Designing a helical minibinder against Pneumocystis tubulin-specific chaperone A

The chemical problem at this site was one of grease surrounded by charge. On tubulin-specific chaperone A from Pneumocystis, exposed hydrophobic side chains lay among acidic and basic ones, so a binder had to cover the former while accommodating the latter. All structures and binding outcomes here were computed predictions, not experimental measurements.

The target sequence was: MGLKLDFSEKQKSEMDSDDKNISSIHFSHSSGSSQAPSARELEIKIGTIKRLIRDLSVYKEELKTEEDRYLKWKEDGEDEYVLRKQKQVINECWRMIPDTERRLAYALEKLRQDQMEGKITEEDIFCVETMVKEAGIVIEHSR

The starting design, a 72-residue minibinder with three helices, was: NMSVKEAMMILMEARDEAKATKDVELAKETLEGAKELLEIVKQNPAKYRLAIELLNFMIEKAEELIEKIENQ

Folding the sequences together gives this model.
């Protein structure tokens, strides 16, 4: 019957406790504070990986769609000029996929280097590992 | 009582199962669960900055999955 997430009513309003009250107490101290450089840098790297995952998924789906279209047009006896233009579309997809995979692999390697150098806090490790897993799924997904 | 990490793990497993079995109801439950957790963690965005990014991603993926299953 599906997924159940069990958050208490207290948890829903106070998840991980007193940040509302602590925020009001620290109002004057928090103005002008900057986040740690490593946390911001990690957020940017995760965002880059997310965009590359999306791009890779889109290109792989587009390739499948355009290949199916080419085969249907060829079976229907479509004009040779139209078929040649469609093959150019397919070839563009074929170029973009390896380029995107390479960029994603590079971004993942930089992230793994940060992890091995101890630059990723315990609080962030789960999210980093999740993004690495998601990227691996997309790279290994064949069309 | 469930931690944010535990909740996110459950959501990811449910999404993976929904995709593998083409179970649209489970995909919809995953979407709603991710939205619920997102509203909870947004109450402390400084602490949950990366979790918020990941949940936004999971919501996007769940919406795409539902659309794929319903359009097959």
């Amino acid at each position: 019957m599906g997924l159940k997430l069990d958050f208490s009513e207290k948890q829903k309003s106070e998840m991980d406790s007193d940040d509302k009250n602590i925020s009001s107490i620290h109002f004057s101290h928090s103005s002008g504070s900057s986040q740690a450089p490593s946390a911001r840098e990690l957020e940017i790297k995760i965002g880059t990986i997310k965009r590359l995952i999306r791009d890779l998924s889109v290109y792989k789906e587009e390739l499948k769609t355009e290949e199916d279209r080419y085969l249907k047009w060829k079976e229907d006896g479509e004009d040779e000029y139209v078929l040649r233009k469609q093959k150019q579309v397919i070839n563009e997809c074929w170029r973009m996929i390896p380029d995107t995979e390479r960029r994603l692999a590079y971004a993942l390697e930089k992230l793994r280097q940060d992890q091995m150098e101890g630059k990723i806090t315990e609080e962030d490790i789960f999210c980093v590992e999740t993004m690495v897993k998601e990227a691996g799924i997309v790279i290994e997904h064949s069309r | 009582n469930m931690s944010v990490k535990e909740a996110m793990m459950i959501l990811m497993e449910a999404r993976d199962e929904a995709k593998a079995t083409k179970d649209v109801e489970l995909a919809k439950e995953t979407l709603e669960g991710a939205k619920e957790l997102l509203e909870i963690v947004k109450q402390n965005p400084a602490k949950y900055r990366l979790a918020i990014e990941l949940l936004n991603f999971m919501i996007e993926k769940a919406e795409e999955l539902i659309e794929k299953i319903e359009n097959q």

Its first helix touched the target's N-terminal loop (Leu3, Leu5, Phe7) and the helix carrying Phe126 and Thr130. Its second helix also met that loop, while its third lay across the target helices bearing Glu43, Lys50, Cys127 and Glu134. Each mutant was made from the running best and compared with it, and mutations always refer to the binder.

Mutant 1. Met8Lys with Asn44Gln ranked worse and was set aside. Met8, in the first helix, had packed against target Phe126, while the loop residue Asn44 only grazed target Asp19. The calculation could not place the mutant reliably. A positive charge may have suited the Phe126 patch poorly, although the two mutations were not separated.

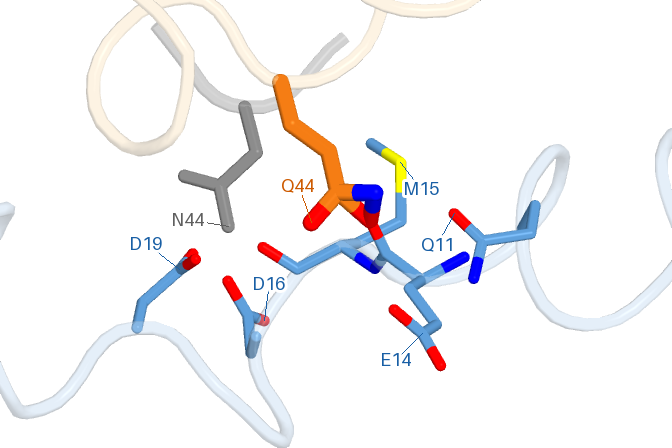
Asn44Gln near target Met15, Asp16 and Asp19, with the old side chain in gray, the new one in orange and target residues in blue. Here and below, any dashes link polar atoms that lie close in one sampled model; the description keeps to bonds found in a majority of the models.

Mutant 2. Glu36Ser scored about level with the running best and was not kept. In the second helix, Glu36 had brushed target Phe7 and Lys12. Serine made no lasting contact, and binder Ile40 lost touch with target Met15, so these contacts seemed to matter little.

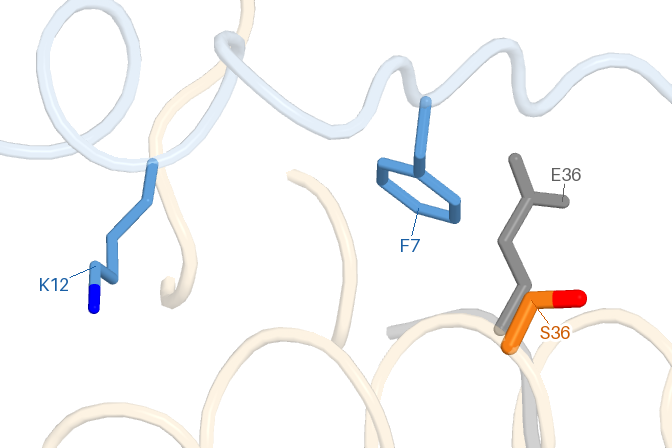
Glu36Ser beside target Phe7 and Lys12.

Mutant 3. Lys5Asp with Glu60Arg scored far below the running best. Lys5, in the first helix, had rested on target Phe126, and Glu60, in the third, had formed a salt bridge with target Arg54. No dependable binding mode emerged. Aspartate lacks lysine's long hydrocarbon stem, and the new arginine would have faced a like charge, so either could have been responsible.

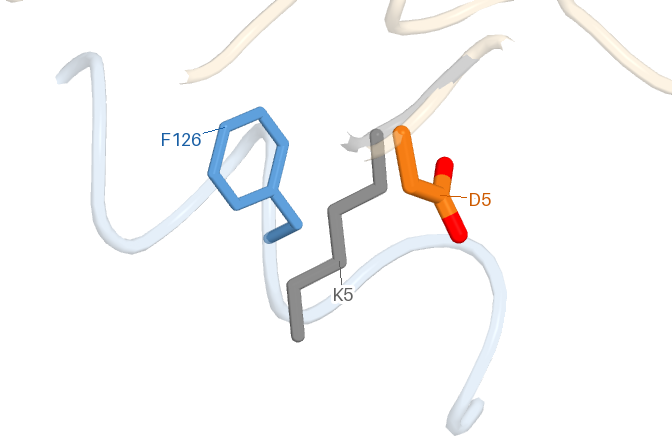
Lys5Asp beside target Phe126.

Mutant 4. Ala7Gln, Met8Gln and Leu50Ile together ranked better and became the running best. In the first helix, Gln7 only skimmed target Asp6 and Phe7, where alanine had packed on Phe7, and the neutral Gln8 preserved methionine's contact with Phe126. In the third, Ile50 kept leucine's contacts with target Leu42, Glu43, Asp124 and Cys127 and added Ile46. Binder Leu54 also reached target Phe126, though binder Val4 left target Met15. Better hydrophobic packing was plausible, but no single mutation could be credited.

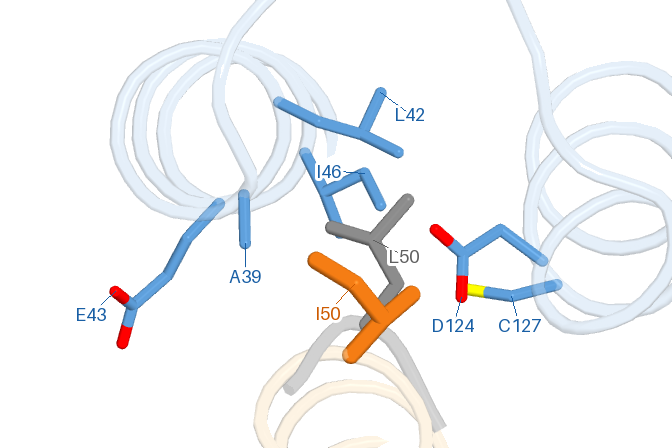
Leu50Ile among target Leu42, Glu43, Ile46, Asp124 and Cys127.

Mutant 5. Asn56Glu with Phe57Tyr was predicted to bind more tightly, and both third-helix mutations were carried forward. Asn56 had hardly reached target Lys50, whereas glutamate formed a salt bridge with it. Tyrosine retained phenylalanine's packing on target Lys50, Ile53, Met131 and Glu134, and added a hydrogen bond to Glu134. These two polar links probably outweighed the contacts lost with target Lys10 and Met15.

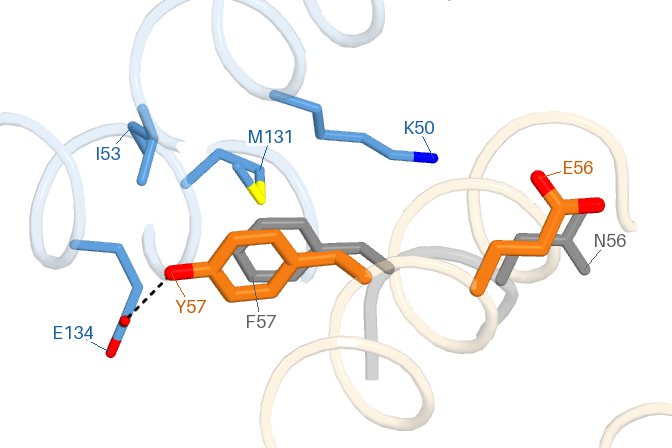
Asn56Glu and Phe57Tyr with target Lys50, Ile53, Met131 and Glu134.

Mutant 6. Thr30Trp with Lys47His was strongly disfavored by the calculation. Thr30, in the second helix, had lightly touched target Leu3, and Lys47, in the third, had lain at the fringe of target Glu14, Met15 and Glu123. The mutant's placement was uncertain. Tryptophan may have been too bulky, or the positive charge may have been missed near those acids.

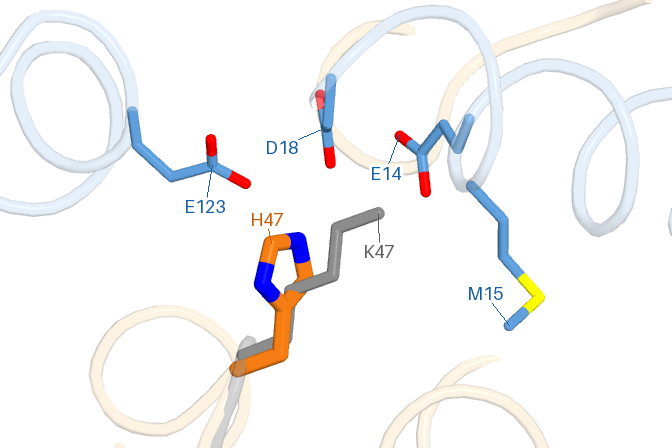
Lys47His near target Glu14, Met15, Asp18 and Glu123.

Mutant 7. Asn1Asp with Glu53Asp ranked far worse. The terminal Asn1 had made only glancing contacts, but Glu53, in the third helix, had packed against target Glu43 despite their like charges and held target Lys50 through a salt bridge and a backbone hydrogen bond. No convincing complex was found. Aspartate, one carbon shorter, may have reached Lys50 poorly while still facing Glu43.

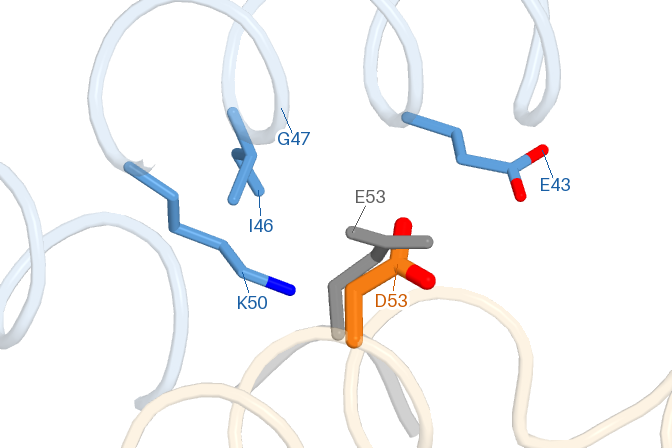
Glu53Asp near target Glu43, Ile46 and Lys50.

Mutant 8. Asn44Asp with Tyr57Leu was expected to be a much weaker binder. Asn44 had merely grazed target Met15 from its loop, whereas Tyr57 had covered target Lys50, Ile53, Met131 and Glu134. The mutant could not be positioned with confidence. Leucine offers neither a broad ring nor a hydroxyl for Glu134, making it the likelier cause.

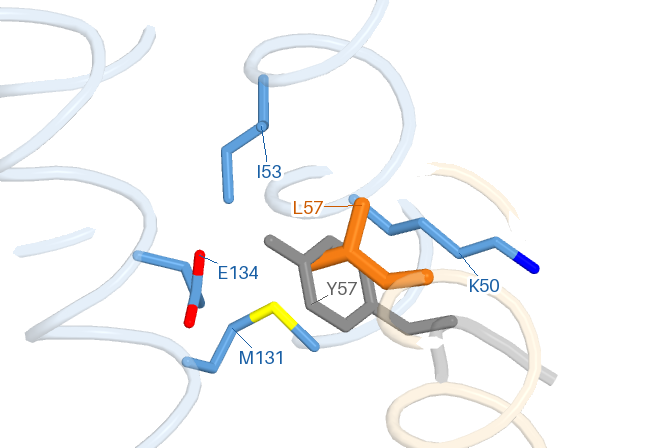
Tyr57Leu among target Lys50, Ile53, Met131 and Glu134.

Mutant 9. Glu53Tyr, Leu54Lys and Tyr57Arg, all in the third helix, scored far below the running best. They removed an acid paired with target Lys50, a leucine packed on target Phe126, Cys127 and Thr130, and the ring bonded to target Glu134. No reliable arrangement remained, perhaps because two positive charges now occupied positions suited to hydrophobic packing.

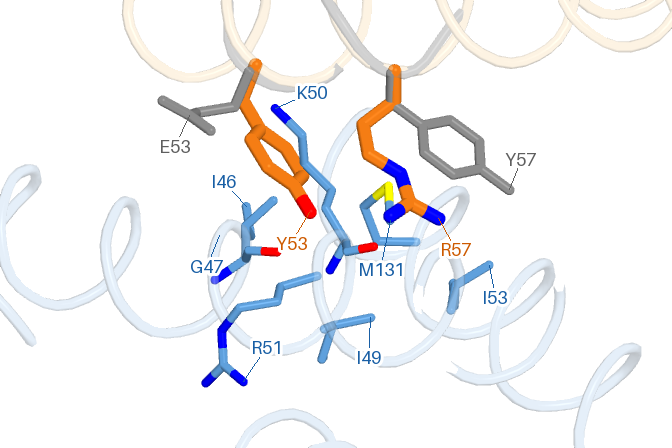
Glu53Tyr and Tyr57Arg near target Ile46, Lys50, Ile53 and Met131.

Mutant 10. Leu55Ile was favored by the calculation and became the running best. Neither side chain at this third-helix position made a steady contact with the target, so the contacts did not explain the gain. An effect on the binder's own packing was one possibility.

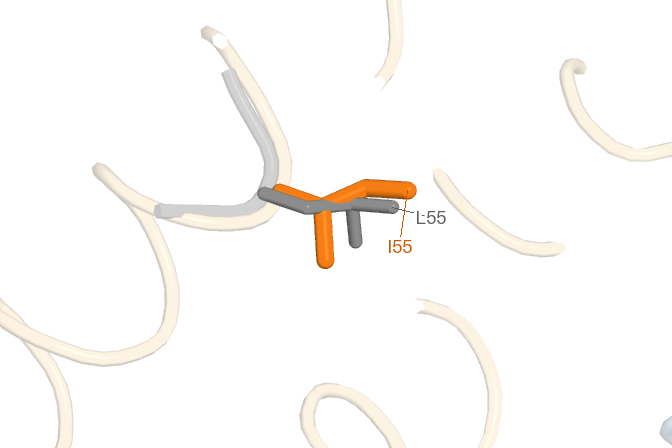
Leu55Ile, with no target residue close enough to be drawn.

Mutant 11. Ile10Ala, Met12Leu and Ile50Leu ranked about the same as the running best and were dropped. The binder shifted on the target. In the first helix, Ala10 lost isoleucine's contact with target Leu5, and Leu12 kept target Thr130 but not Glu134. Leu50 occupied the same pocket as isoleucine and touched target Ile46 too, suggesting that either side chain fitted. Several other contacts with the target's N-terminal loop disappeared at no evident net cost.

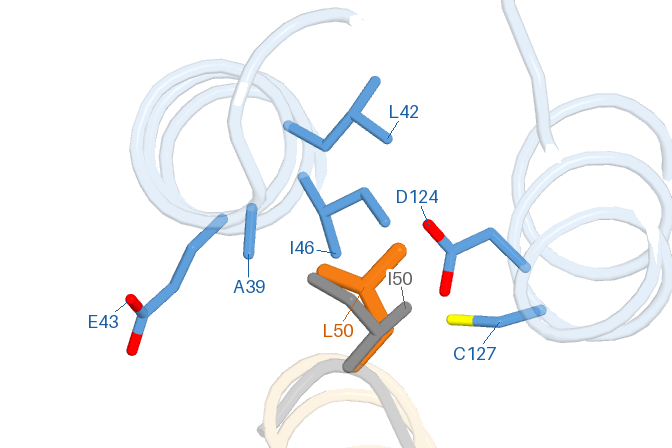
Ile50Leu among target Leu42, Glu43, Ile46, Asp124 and Cys127.

Mutant 12. Gln7Glu with Glu53Lys was predicted to bind much more weakly. Glu7 lost the hydrogen bond that glutamine had by then made to the backbone of target Asp6. Lys53 still packed on target Glu43 and Ile46, but lost both links to target Lys50 and formed no salt bridge with Glu43. The binder shifted, giving up contacts with target Leu3 and Leu5, and a new salt bridge from binder Lys68 to target Glu61 did not compensate. Pairing with Lys50 may have mattered more than avoiding Glu43.

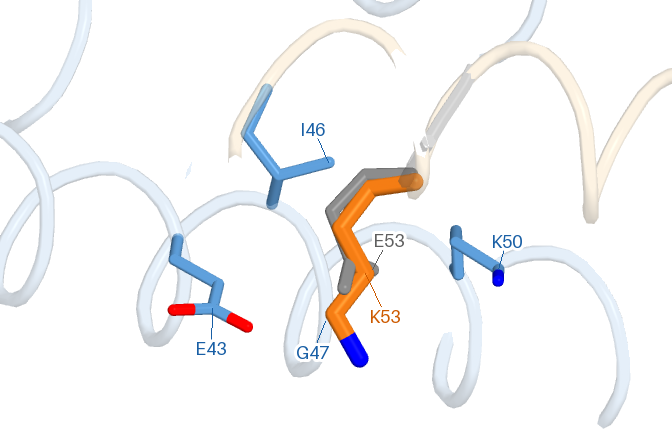
Glu53Lys near target Glu43, Ile46 and Lys50.

Mutant 13. Arg49Glu, Leu54Tyr and Tyr57Val ranked far worse. Along the third helix, Arg49 had formed a salt bridge with target Glu43, Leu54 had nestled against target Phe126, Cys127 and Thr130, and Tyr57 had bonded to target Glu134. The model settled on no trustworthy complex. Charge repulsion at 49, crowding at 54 and a gap at 57 were all plausible causes.

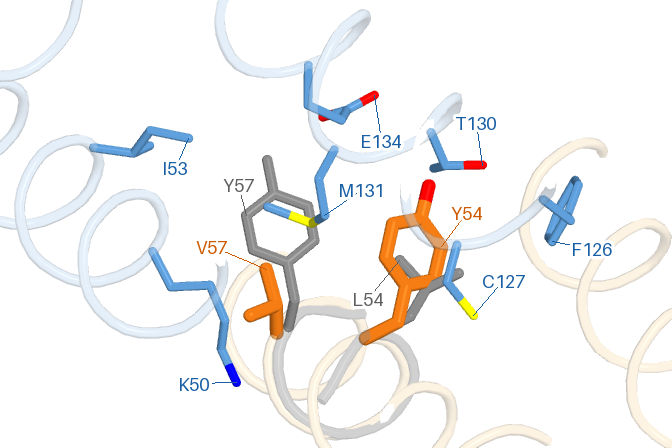
Leu54Tyr and Tyr57Val near target Lys50, Phe126, Cys127, Thr130 and Glu134.

Mutant 14. Thr30Phe scored below the running best. The ring only brushed target Leu3, as threonine had, so its extra bulk bought no packing there. Binder Leu54 gained target Met131 while binder Met2 lost target Leu5. These changes did not clearly explain the decline, but together with the earlier tryptophan it suggested that large residues suited position 30 poorly.

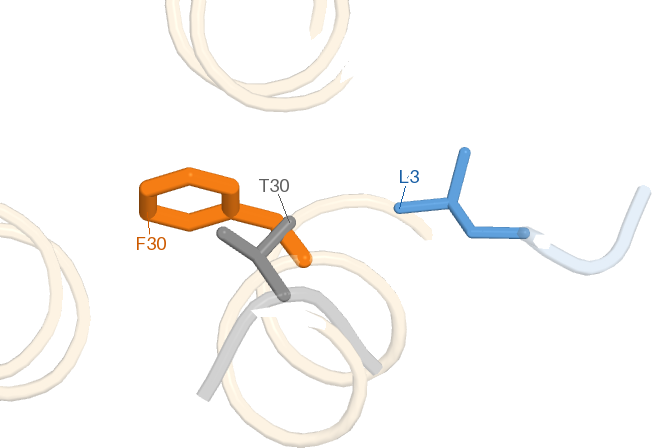
Thr30Phe beside target Leu3.

Mutant 15. Ala14Gly with Met58Ile was expected to be a stronger binder and was adopted as the running best. In the first helix, glycine gave up alanine's contact with target Leu3, and in the third, neither residue at 58 steadily touched the target. The contacts offered no explanation, and glycine usually destabilizes a helix.

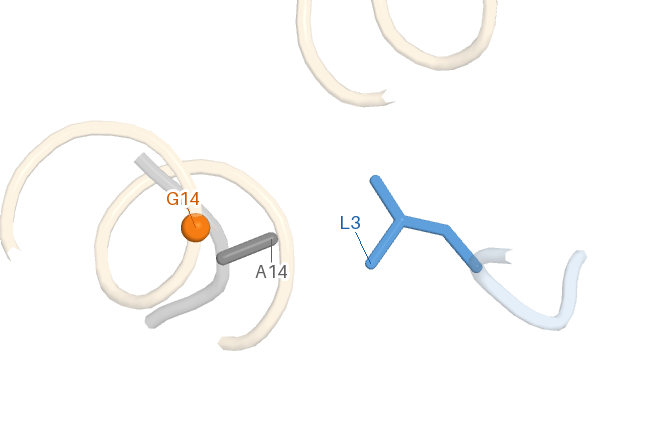
Ala14Gly beside target Leu3.

Mutant 16. Asp16Phe, Glu53Asp and Lys61Met were heavily disfavored by the calculation. Asp16, in the first helix, had sat near the like charge of target Glu134, and Lys61, in the third, had skimmed target Ile53. The binding mode became unclear. Any relief of repulsion at 16 was evidently insufficient, and shortening the partner of target Lys50 was again a suspect.

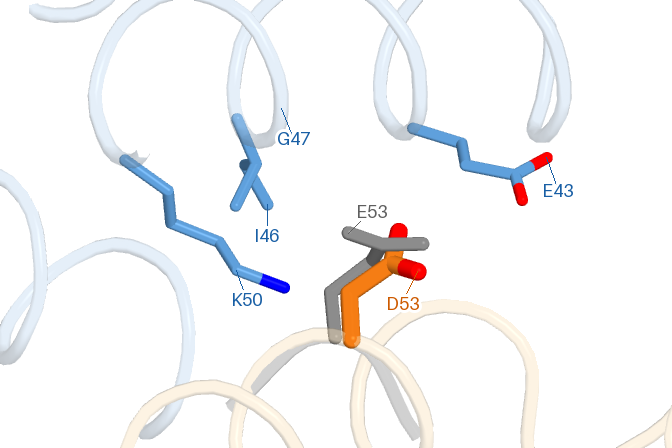
Glu53Asp alongside target Glu43, Ile46 and Lys50.

Mutant 17. Leu11Tyr with Thr30Arg ranked far worse. Both original residues, in the first and second helices, had lightly touched target Leu3. The binder now docked differently, with Tyr11 making no stable contact and Arg30 forming a salt bridge with target Glu134. The larger side chains may have disturbed the original fit, and the new ion pair did not make up for it.

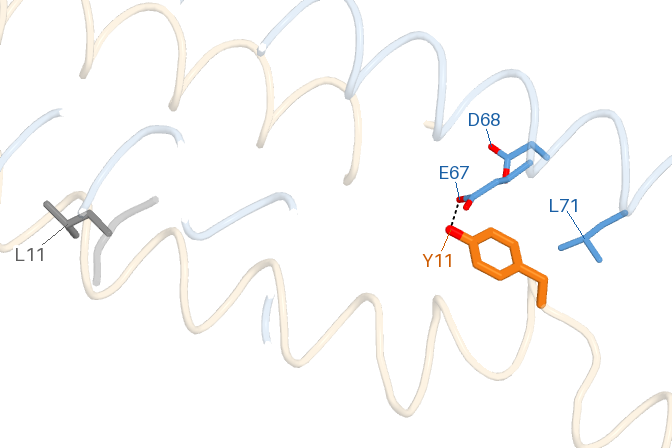
Leu11Tyr near target Glu67, Asp68 and Leu71.

Mutant 18. Gly33Phe, Glu36Asp and Glu53Asp scored far below the running best. In the second helix, Gly33 had lain just within reach of target Leu5 and Glu36 had packed on target Phe7, while Glu53 had held target Lys50. The calculation found no secure placement. A ring may not have fitted where glycine stood, and aspartate at 53 had once more accompanied a large drop, though never on its own.

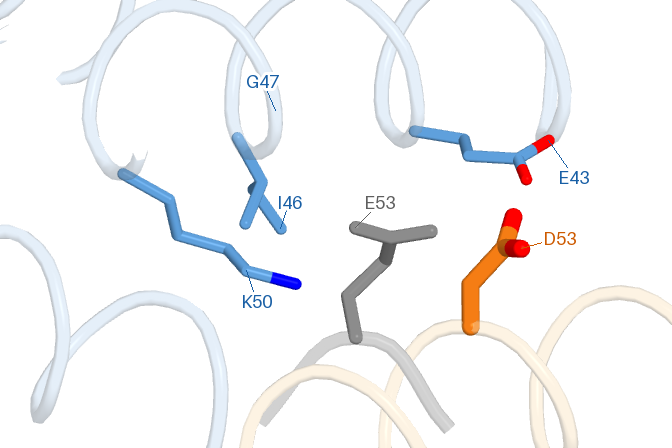
Glu53Asp with target Glu43, Ile46, Gly47 and Lys50.

Mutant 19. Gln43Asn left the ranking essentially unchanged and was not retained. Neither amide at this second-helix position held a contact with the target. Binder Glu36 lost its packing on target Phe7, again with little apparent consequence.

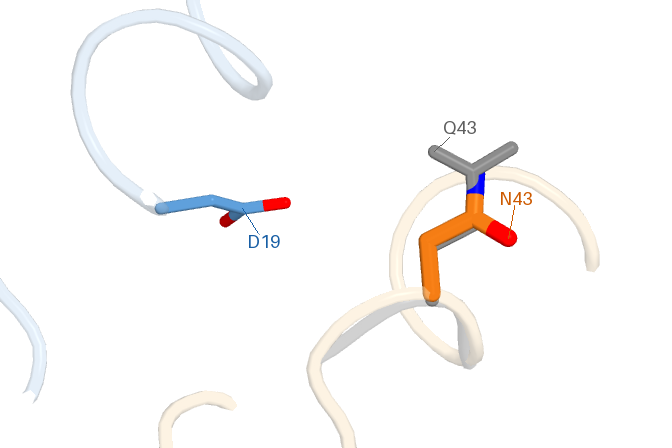
Gln43Asn near target Asp19.

The overall best was mutant 15, which carried Ala7Gln, Met8Gln, Ala14Gly, Leu50Ile, Leu55Ile, Asn56Glu, Phe57Tyr and Met58Ile. It ranked far better than the starting design, and its interface was predicted with confidence.

Its sequence was: NMSVKEQQMILMEGRDEAKATKDVELAKETLEGAKELLEIVKQNPAKYRIAIELIEYIIEKAEELIEKIENQ

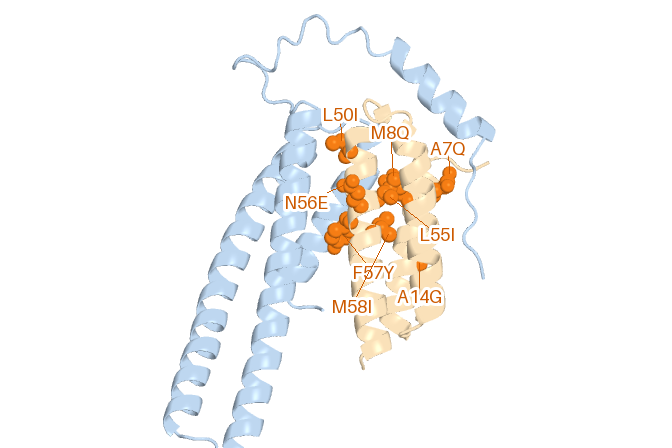
The final complex, with the target in pale blue, the binder in pale orange and side chains that differ from the start as orange spheres.

What the predictions favored, above all, was a third helix matched to both the grease and the charge of this target. That meant isoleucine or leucine at binder position 50 against target Leu42 and Cys127, leucine at 54 against target Phe126 and Thr130, and tyrosine at 57 covering target Met131 and bonding to Glu134. Around these, Arg49 paired with target Glu43, and glutamates at 53 and 56 paired with target Lys50. In the first helix, binder Lys5, Gln8, Met9 and Met12 covered target Phe126, Arg15 paired with target Glu134, and Gln7 held the backbone of target Asp6. Isoleucine at 55 helped without touching the target.

The predictions argued against bulky residues at binder position 30, and against mutants that shortened or replaced Glu53, removed the ring at 57, put lysine or tyrosine at 54, or placed aspartate at 5 or lysine at 8. Apart from position 30, these warnings rested on combined mutations, so they were firmest at 53 and 57, where several different mutants agreed.